The target is the outer membrane protein assembly factor BamC homolog from Haemophilus influenzae.

Target sequence: CSSNPETLKATNDSFQKSETSIPHFSPLATGGVQLPKADDSYSLPNIEVKKGEDIDIRPPLIPLAIIQNSITKFDGERSLIVYPKQQAKLYNLQQVERLLKEEGISSTTDGSILTTDWAKTERIGDKSIEIKYQIEQVMTADVSALTVSILHMRRDGIIFTPNVSDKQYYTSERLNRIVLTLTTAYNKQLRDLSSTLIQ

Starting minibinder sequence: SDDEAEDAKVDKESDAFFAKAGRELKRALRENAGNPLALPLVLAWLHKNAQKEINKVSTLKYSLKIVAKHLKLVKELEEEAKKIAEAMAQ

Co-folded model of the target and the binder:
């Protein structure tokens, strides 16, 4: 059998495909560590750019896995970060509400859902855009998640419907800022505590 | 819902991915005993490819289920690396 798993890649969703192939690696590409072959369906499409104003050339912002052992995703409507349940004490809606208040953004919480008032975007060139976000925390036995979605979006006071690129950009930007700010605040607490103990 | 039914199928199929990844990544750790980059590289590979699995589902419920499988395998790989390091210290 060929050591090239291209037939398995062609089917991409086959349970049998995942179990029947042994990946092969170049040691030089991984510092001498042989790793399973990744799914190579990431080939860029051959996109022929036409003249026009309808092409969205904005590079997508993605949600970042800032929390240790976390995974992020944009699902077409919302950005989310999933992290070990043990971290939920640090990354929860109460902490989000406090952070938003410090940014001057009013919010209300009803159970597991936090809704913001109009928040100005920090994106250069889009400072006239304001967004009401919905932020939800979901917990299972093993993991916790924070999600960010857009409830309403307006430009210069006029409400419009965000497209998928807008949803990805602004929900990722807001989620990343929330998580980074909470992580930074936690790390500052640790440094302050360490300094006190030494003295 | 139709999204949950499709996600359940993807979730079931992801079991094969995590089982195969677990076998192959543990083998990579064993074949590279003593290499301090082995665990970080293995975990980076897993993270990238678990991301692809999570991107196949559309509901939050199944996203959380797949991440739970990912975290379980991360713990297993860390334990395997620890066992390897202990064996080499002897």
């Amino acid at each position: 059998c060929s050591s090239n798993p291209e037939t398995l890649k062609a089917t991409n969703d086959s349970f049998q495909k995942s179990e029947t192939s042994i990946p092969h690696f170049s040691p030089l590409a991984t510092g001498g560590v042989q790793l399973p072959k990744a799914d190579d369906s990431y080939s860029l499409p051959n996109i022929e750019v036409k003249k026009g104003e309808d092409i969205d050339i904005r590079p997508p912002l993605i949600p970042l896995a800032i929390i240790q052992n976390s995974i992020t995703k944009f699902d077409g409507e919302r950005s989310l970060i999933v992290y070990p349940k043990q971290q939920a004490k640090l990354y929860n809606l109460q902490q989000v509400e406090r952070l938003l208040k410090e940014e001057g953004i009013s919010s209300t919480t009803d159970g597991s859902i936090l809704t913001t008032d109009w928040a100005k975007t920090e994106r250069i060139g889009d400072k006239s855009i304001e967004i009401k976000y919905q932020i939800e925390q979901v917990m299972t036995a093993d993991v916790s998640a924070l999600t960010v979605s857009i409830l309403h979006m307006r430009r210069d006071g006029i409400i419009f419907t965000p497209n998928v690129s807008d949803k990805q950009y602004y929900t990722s930007e807001r989620l990343n800022r929330i998580v980074l700010t909470l992580t930074t605040a936690y790390n500052k607490q640790l440094r302050d505590l360490s300094s006190t103990l030494i003295q | 819902s139709d999204d949950e039914a499709e996600d359940a199928k993807v979730d079931k199929e992801s079991d094969a991915f995590f089982a195969k990844a677990g076998r192959e990544l543990k083998r990579a750790l064993r074949e590279n005993a003593g290499n301090p980059l082995a665990l970080p590289l293995v975990l980076a590979w897993l993270h990238k490819n678990a991301q692809k699995e999570i991107n196949k589902v559309s509901t939050l419920k199944y996203s959380l289920k797949i991440v739970a499988k990912h975290l379980k395998l991360v713990k297993e790989l860390e334990e395997e690396a620890k066992k390897i390091a202990e064996a080499m210290a002897q």

All structures and binding outcomes here are computed predictions, and none has been measured in an experiment.

The first round pairs Asn49→Gln in the binder's second helix with Ala85→Glu in its third. Asn49 grazes the target's Ala38 and Asp39, while Ala85 has no lasting contact. This variant is predicted to bind more weakly than the starting design, which remains the incumbent, the best design so far. Neither new residue engages the target, and the binder shifts, trading contacts with target Val33 and Pro36 for others with Phe25. Binder Glu31 also comes near target Asp13, so repulsion between like charges may contribute.

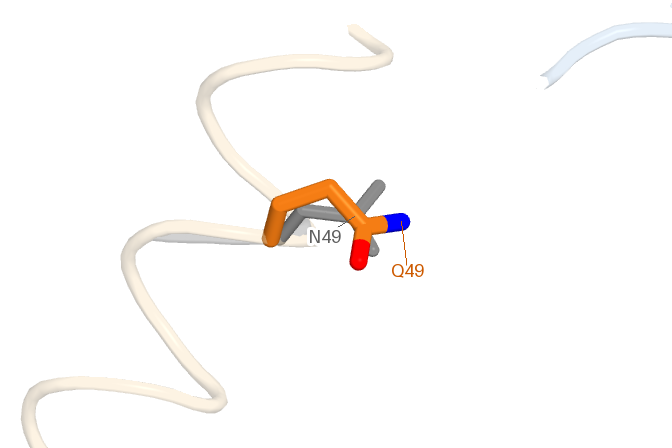
Asn49→Gln, with the old binder laid onto the new pose, the old side chain gray and the new one orange; target residues, blue in the close-ups, are here too distant to draw. In every panel, a dashed line is a polar contact in that particular model; the description keeps to bonds found in a majority of the models.

The next round combines Asn35→Tyr, in a binder loop, with Asn49→Ile. Asn35 lightly brushes target Gly31 and Val33, as Asn49 does Ala38 and Asp39. Together, the changes are predicted to decrease the binder's affinity sharply. No reliable bound arrangement emerges, so there are no contacts to explain the loss or assign it to either mutation.

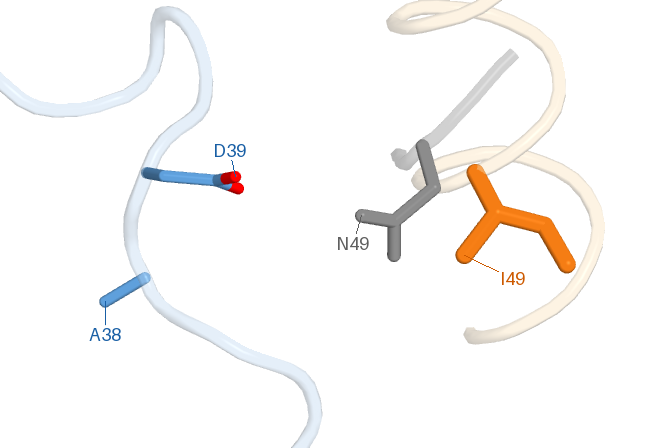
Asn49→Ile beside target Ala38 and Asp39.

Asn49→Gln is then tried with Leu71→Trp. The binder's Leu71, on the third helix, rests against target Asn69 and Pro84. With these mutations introduced, predicted affinity falls steeply, and the binder cannot be placed with confidence. The bulky indole may not fit where leucine does, although its effect is not tested alone.

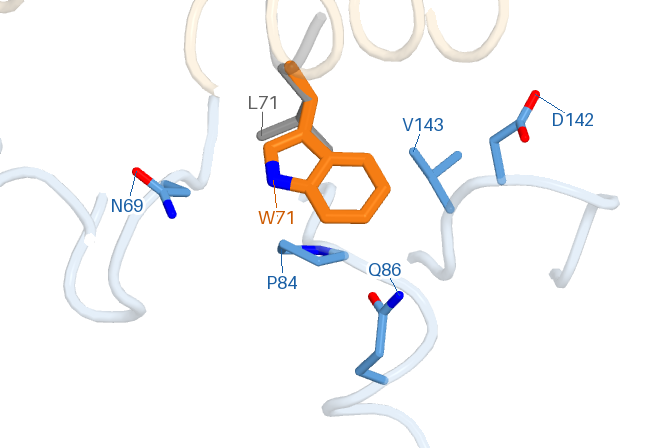
Leu71→Trp among target Asn69, Pro84, Gln86, Asp142 and Val143.

Another round joins Asn49→Gln to Leu64→Met. Leu64, on the third helix, sits in a largely hydrophobic patch formed by target Val82, Val138, Thr140, Val143 and Ala145. The variant is expected to bind more strongly than the incumbent, and both mutations are carried forward. Met64 keeps the leucine's partners and also reaches target Met139 and Ser144, while Gln49 only skims Ala38. The binder shifts, its Leu25 and Asn32 leaving target Pro36 and Val33. A longer, flexible side chain spreading across the patch is a plausible reason for the gain, though the result belongs to the pair.

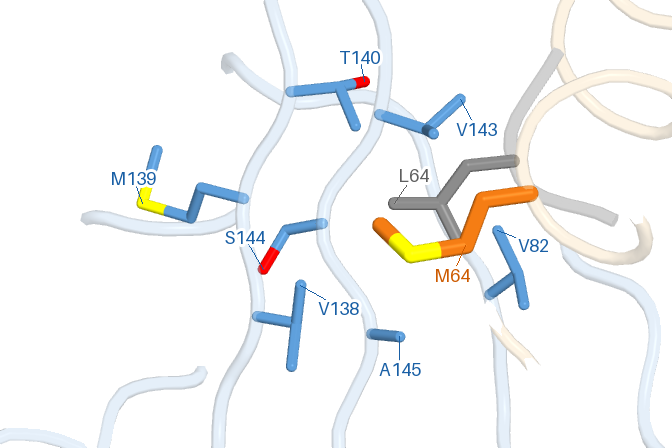
Leu64→Met with target Val82, Val138 to Thr140 and Val143 to Ala145.

On this new incumbent come Val42→Phe and Met64→Phe. Val42, in the second helix, has no regular target partner, whereas Met64 covers the patch around target Val82 and Val138. The double change greatly decreases the binder's computed affinity. No dependable pose is found. A rigid ring may be unable to follow the surface as methionine does, but the added bulk at binder position 42 could also be responsible.

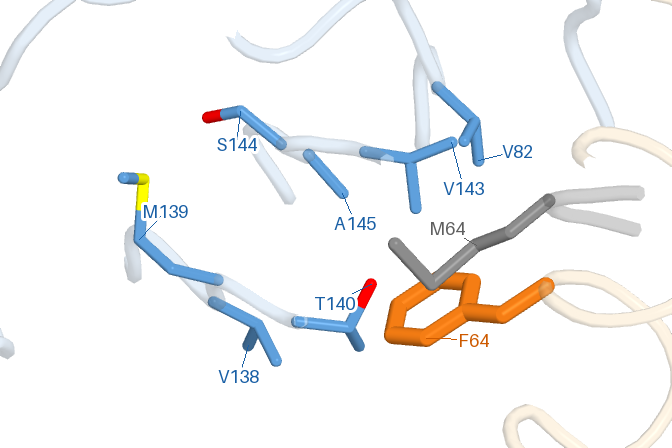
Met64→Phe with target Val82, Val138 to Thr140 and Val143 to Ala145.

Ile54→Met alters a second-helix residue that lies against target Ile71 and Lys73 and hydrogen-bonds to that lysine through its own backbone. With methionine introduced, predicted affinity rises, and the mutation joins the incumbent. Met54 keeps the same contacts, but the pose adjusts so that binder Gln51 also leans on target Ile71. Removing isoleucine's branch near the backbone may let the helix settle more comfortably against this target strand.

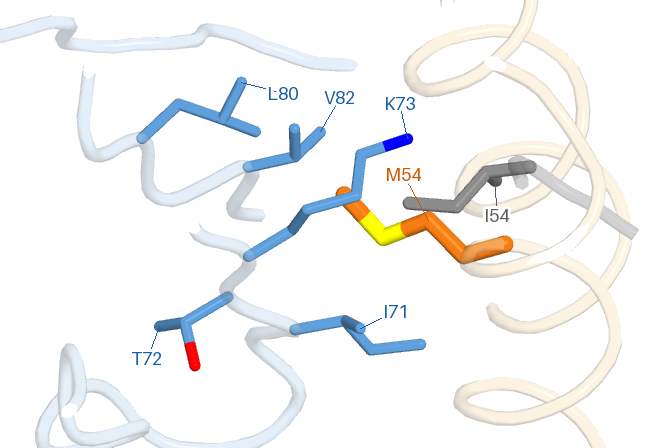
Ile54→Met with target Ile71, Thr72, Lys73, Leu80 and Val82.

Trp45→Val shrinks a second-helix side chain that presses against target Phe25 and Leu35. The Trp45→Val variant is predicted to show far weaker binding than the incumbent. Valine retains only Leu35, and the binder moves. New contacts form with target Leu28, Thr30 and Leu35, but binder His47 and Met54 lose their hydrogen bonds to target Ser70 and Lys73, and Gln51 slips off target Ile71. The broad indole probably acts as a brace that keeps the rest of the helix aligned.

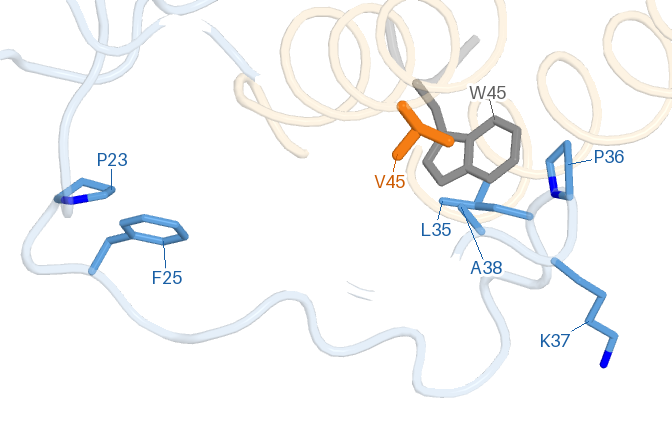
Trp45→Val with target Pro23, Phe25 and Leu35 to Ala38.

Leu25→Ala trims a first-helix residue that has no persistent target contact in the incumbent. This change decreases the binder's predicted affinity. Ala25 just reaches target Pro36, and the binder repositions, gaining contacts at target Val33, Gln34 and Pro36 while its Gln51 loses hold of target Ile71. Leucine may support the binder's own helical packing, which would explain how a residue can matter without touching the target.

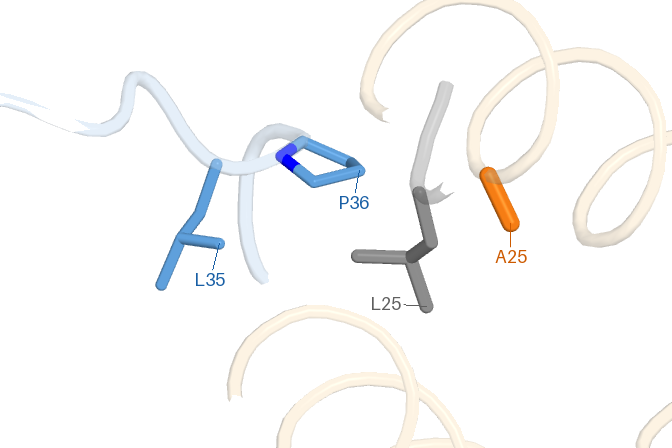
Leu25→Ala near target Leu35 and Pro36.

Met54→Trp is next combined with Val74→Tyr. Met54 lies on target Ile71 and Lys73, and Val74, in the third helix, makes glancing contact with target Asn69. With both aromatics introduced, modelled affinity falls a long way. The complex has no trustworthy pose, so crowding along this stretch of the target is only a guess, and either ring could be the cause.

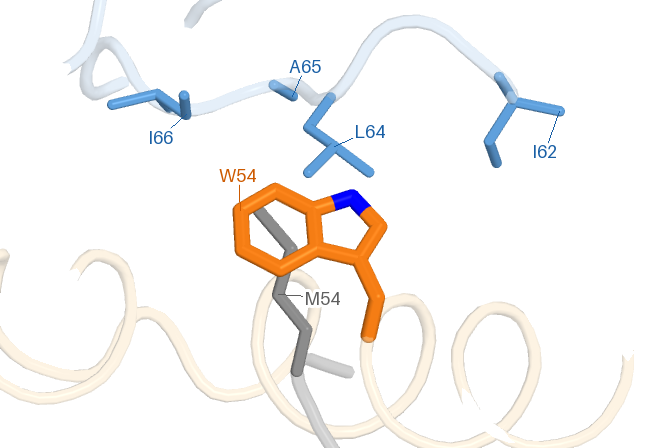
Met54→Trp, with the old binder laid onto the new pose and target Ile62, Leu64, Ala65 and Ile66 drawn.

The following round makes His47→Gln and Val74→Ala. His47, in the second helix, hydrogen-bonds to the backbone of target Ser70, and Val74 sits at the fringe of target Asn69. The variant is predicted to be probably weaker in binding than the incumbent, and is set aside. Gln47 preserves the hydrogen bond, while Ala74 has no stable contact. The pose changes, bringing the first helix to target Ser18 and Glu19 and drawing binder Gln51 off target Ile71. Keeping a hydrogen bond may not suffice when the packing around it loosens.

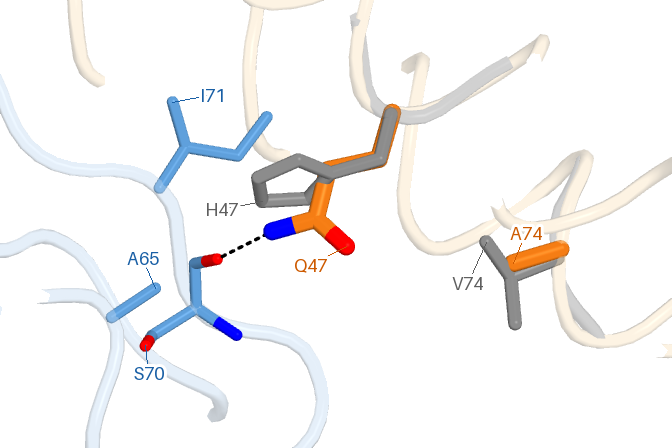
His47→Gln and Val74→Ala, with the old binder laid onto the new pose, near target Ala65, Ser70 and Ile71.

Met64→Val and Ala68→Met change neighbouring turns of the third helix. Met64 spans the target's hydrophobic patch, and Ala68 lightly meets target Asp142 and Val143. Within the binder, these changes cause a large decrease in predicted affinity, leaving no well-defined pose. Valine is short and less suited to a helix, and methionine may need more room than position 68 offers, but the two effects cannot be separated.

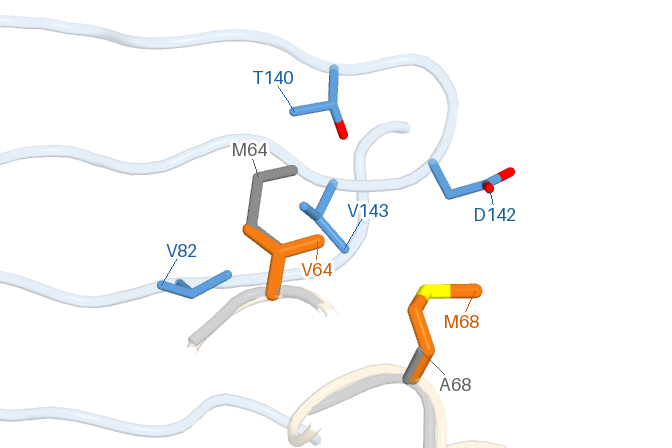
Met64→Val and Ala68→Met, with the old binder laid onto the new pose, near target Val82, Thr140, Asp142 and Val143.

Lys48→Ile and Asn55→Tyr both fall in the second helix, where Lys48 has no consistent target partner and Asn55 grazes target Lys73. With the pair introduced, predicted affinity holds about steady, and the incumbent stays. Ile48 remains unengaged, while Tyr55 lies along Lys73 and hydrogen-bonds to the backbone of target Phe74. Binder residues 35 to 37 also pick up target Gly31 and Ile22. These added contacts bring no evident gain, and do not themselves reveal why.

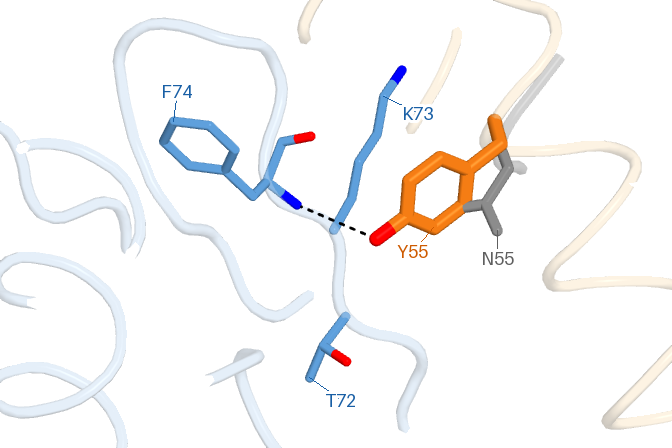
Asn55→Tyr beside target Thr72, Lys73 and Phe74.

His70→Phe and Lys83→Glu both change the third helix. His70 rests on target Ile71, and Lys83 makes no sustained contact. This variant is expected to show stronger binding than the incumbent, and it takes over with both mutations. In the adjusted pose, Phe70 covers target Asn69 as well as Ile71, while Glu83 stays out of the interface. A less polar ring probably suits the isoleucine better, although an indirect effect of the charge reversal cannot be excluded.

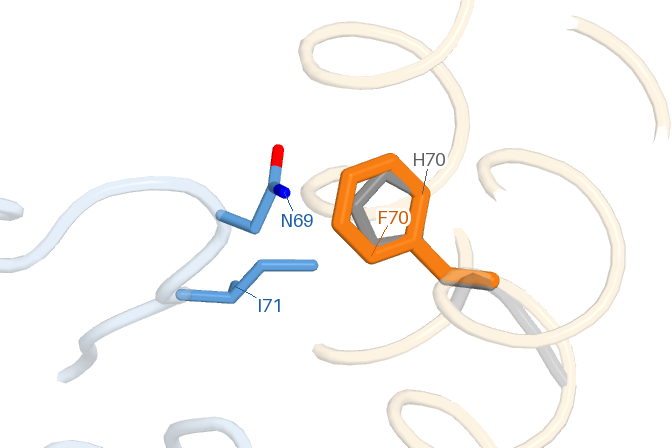
His70→Phe, with the old binder laid onto the new pose, beside target Asn69 and Ile71.

Gln51→Thr shortens a second-helix residue that contacts target Ile71 and hydrogen-bonds to the backbone of target Thr72. The change does not appreciably alter the binder's predicted affinity, so glutamine is retained. Thr51 keeps the packing but loses the hydrogen bond, while binder Lys20 and Glu24 gain contacts among target Thr11, Ser14 and Phe15. Either that bond contributes little or the new contacts make up for it.

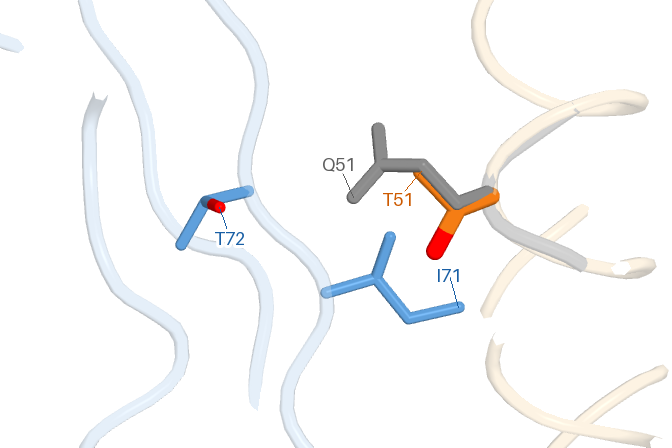
Gln51→Thr, with the old binder laid onto the new pose, beside target Ile71 and Thr72.

Met54→Leu is paired with Val57→Asn, in the loop after the second helix. Both original residues hydrogen-bond to target Lys73 through their backbones, and Met54 also packs against Ile71 and Lys73. With these mutations introduced, computed affinity falls sharply. Leu54 keeps Ile71 and the hydrogen bond but no longer packs against Lys73, and Asn57 leaves the lysine for target Thr7. As the binder shifts, its Gln51, Leu60 and Ser63 lose contacts with target Ile71, Leu80 and Lys73, respectively. A new salt bridge from binder Asp3 to target Lys9 apparently cannot offset this loosening.

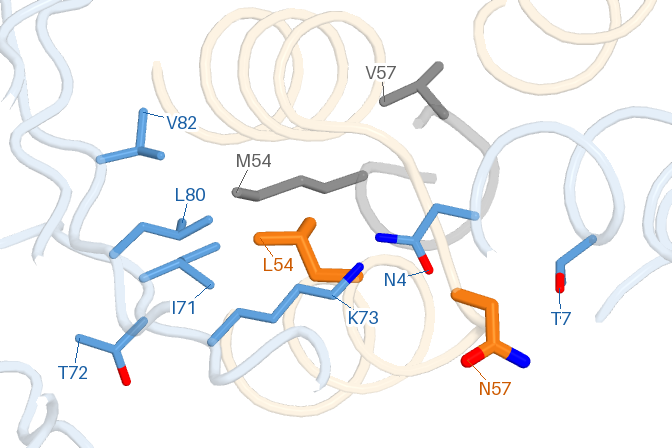
Met54→Leu and Val57→Asn with target Asn4, Thr7, Ile71 to Lys73, Leu80 and Val82.

The best design overall carries Asn49→Gln, Ile54→Met, Leu64→Met, His70→Phe and Lys83→Glu. It is predicted to bind far more strongly than the starting design, and its interface is modelled with confidence.

Final sequence: SDDEAEDAKVDKESDAFFAKAGRELKRALRENAGNPLALPLVLAWLHKQAQKEMNKVSTLKYSMKIVAKFLKLVKELEEEAKEIAEAMAQ

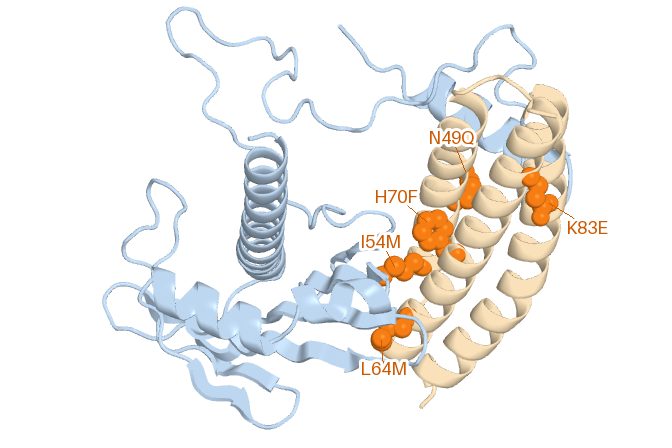
The whole final complex, with the target pale blue, the binder pale orange and the side chains that differ from the start as orange spheres.

The predictions favor a binder that lays hydrophobic side chains across the target's strands. On the third helix, Leu60 covers target Leu80, Val138 and Thr147, and Met64 spreads over the patch around target Val82, Val138 and Val143. Binder Val67, Phe70 and Leu71 extend that surface over target Asn69, Ile71, Val82 and Pro84. Flexible methionine is favored at binder position 54, where it is tested alone, while support for Met64 and Phe70 comes from paired mutations. Position 45 appears to need a large side chain such as tryptophan, which ends up against target Ile22, Pro23 and Phe25.

Around this core, the favored design holds target Lys73 with hydrogen bonds from Ser63 and the backbones of Met54 and Val57. Its His47 bonds to the backbone of target Ser70, and either glutamine or threonine at position 51 can rest on target Ile71. The predictions argue against shrinking binder Trp45 or Leu25 and against loosening the contacts around target Lys73. Less certainly, since each comes with a second mutation, they also disfavor leucine or tryptophan at binder position 54, valine or phenylalanine at 64, and tryptophan at 71.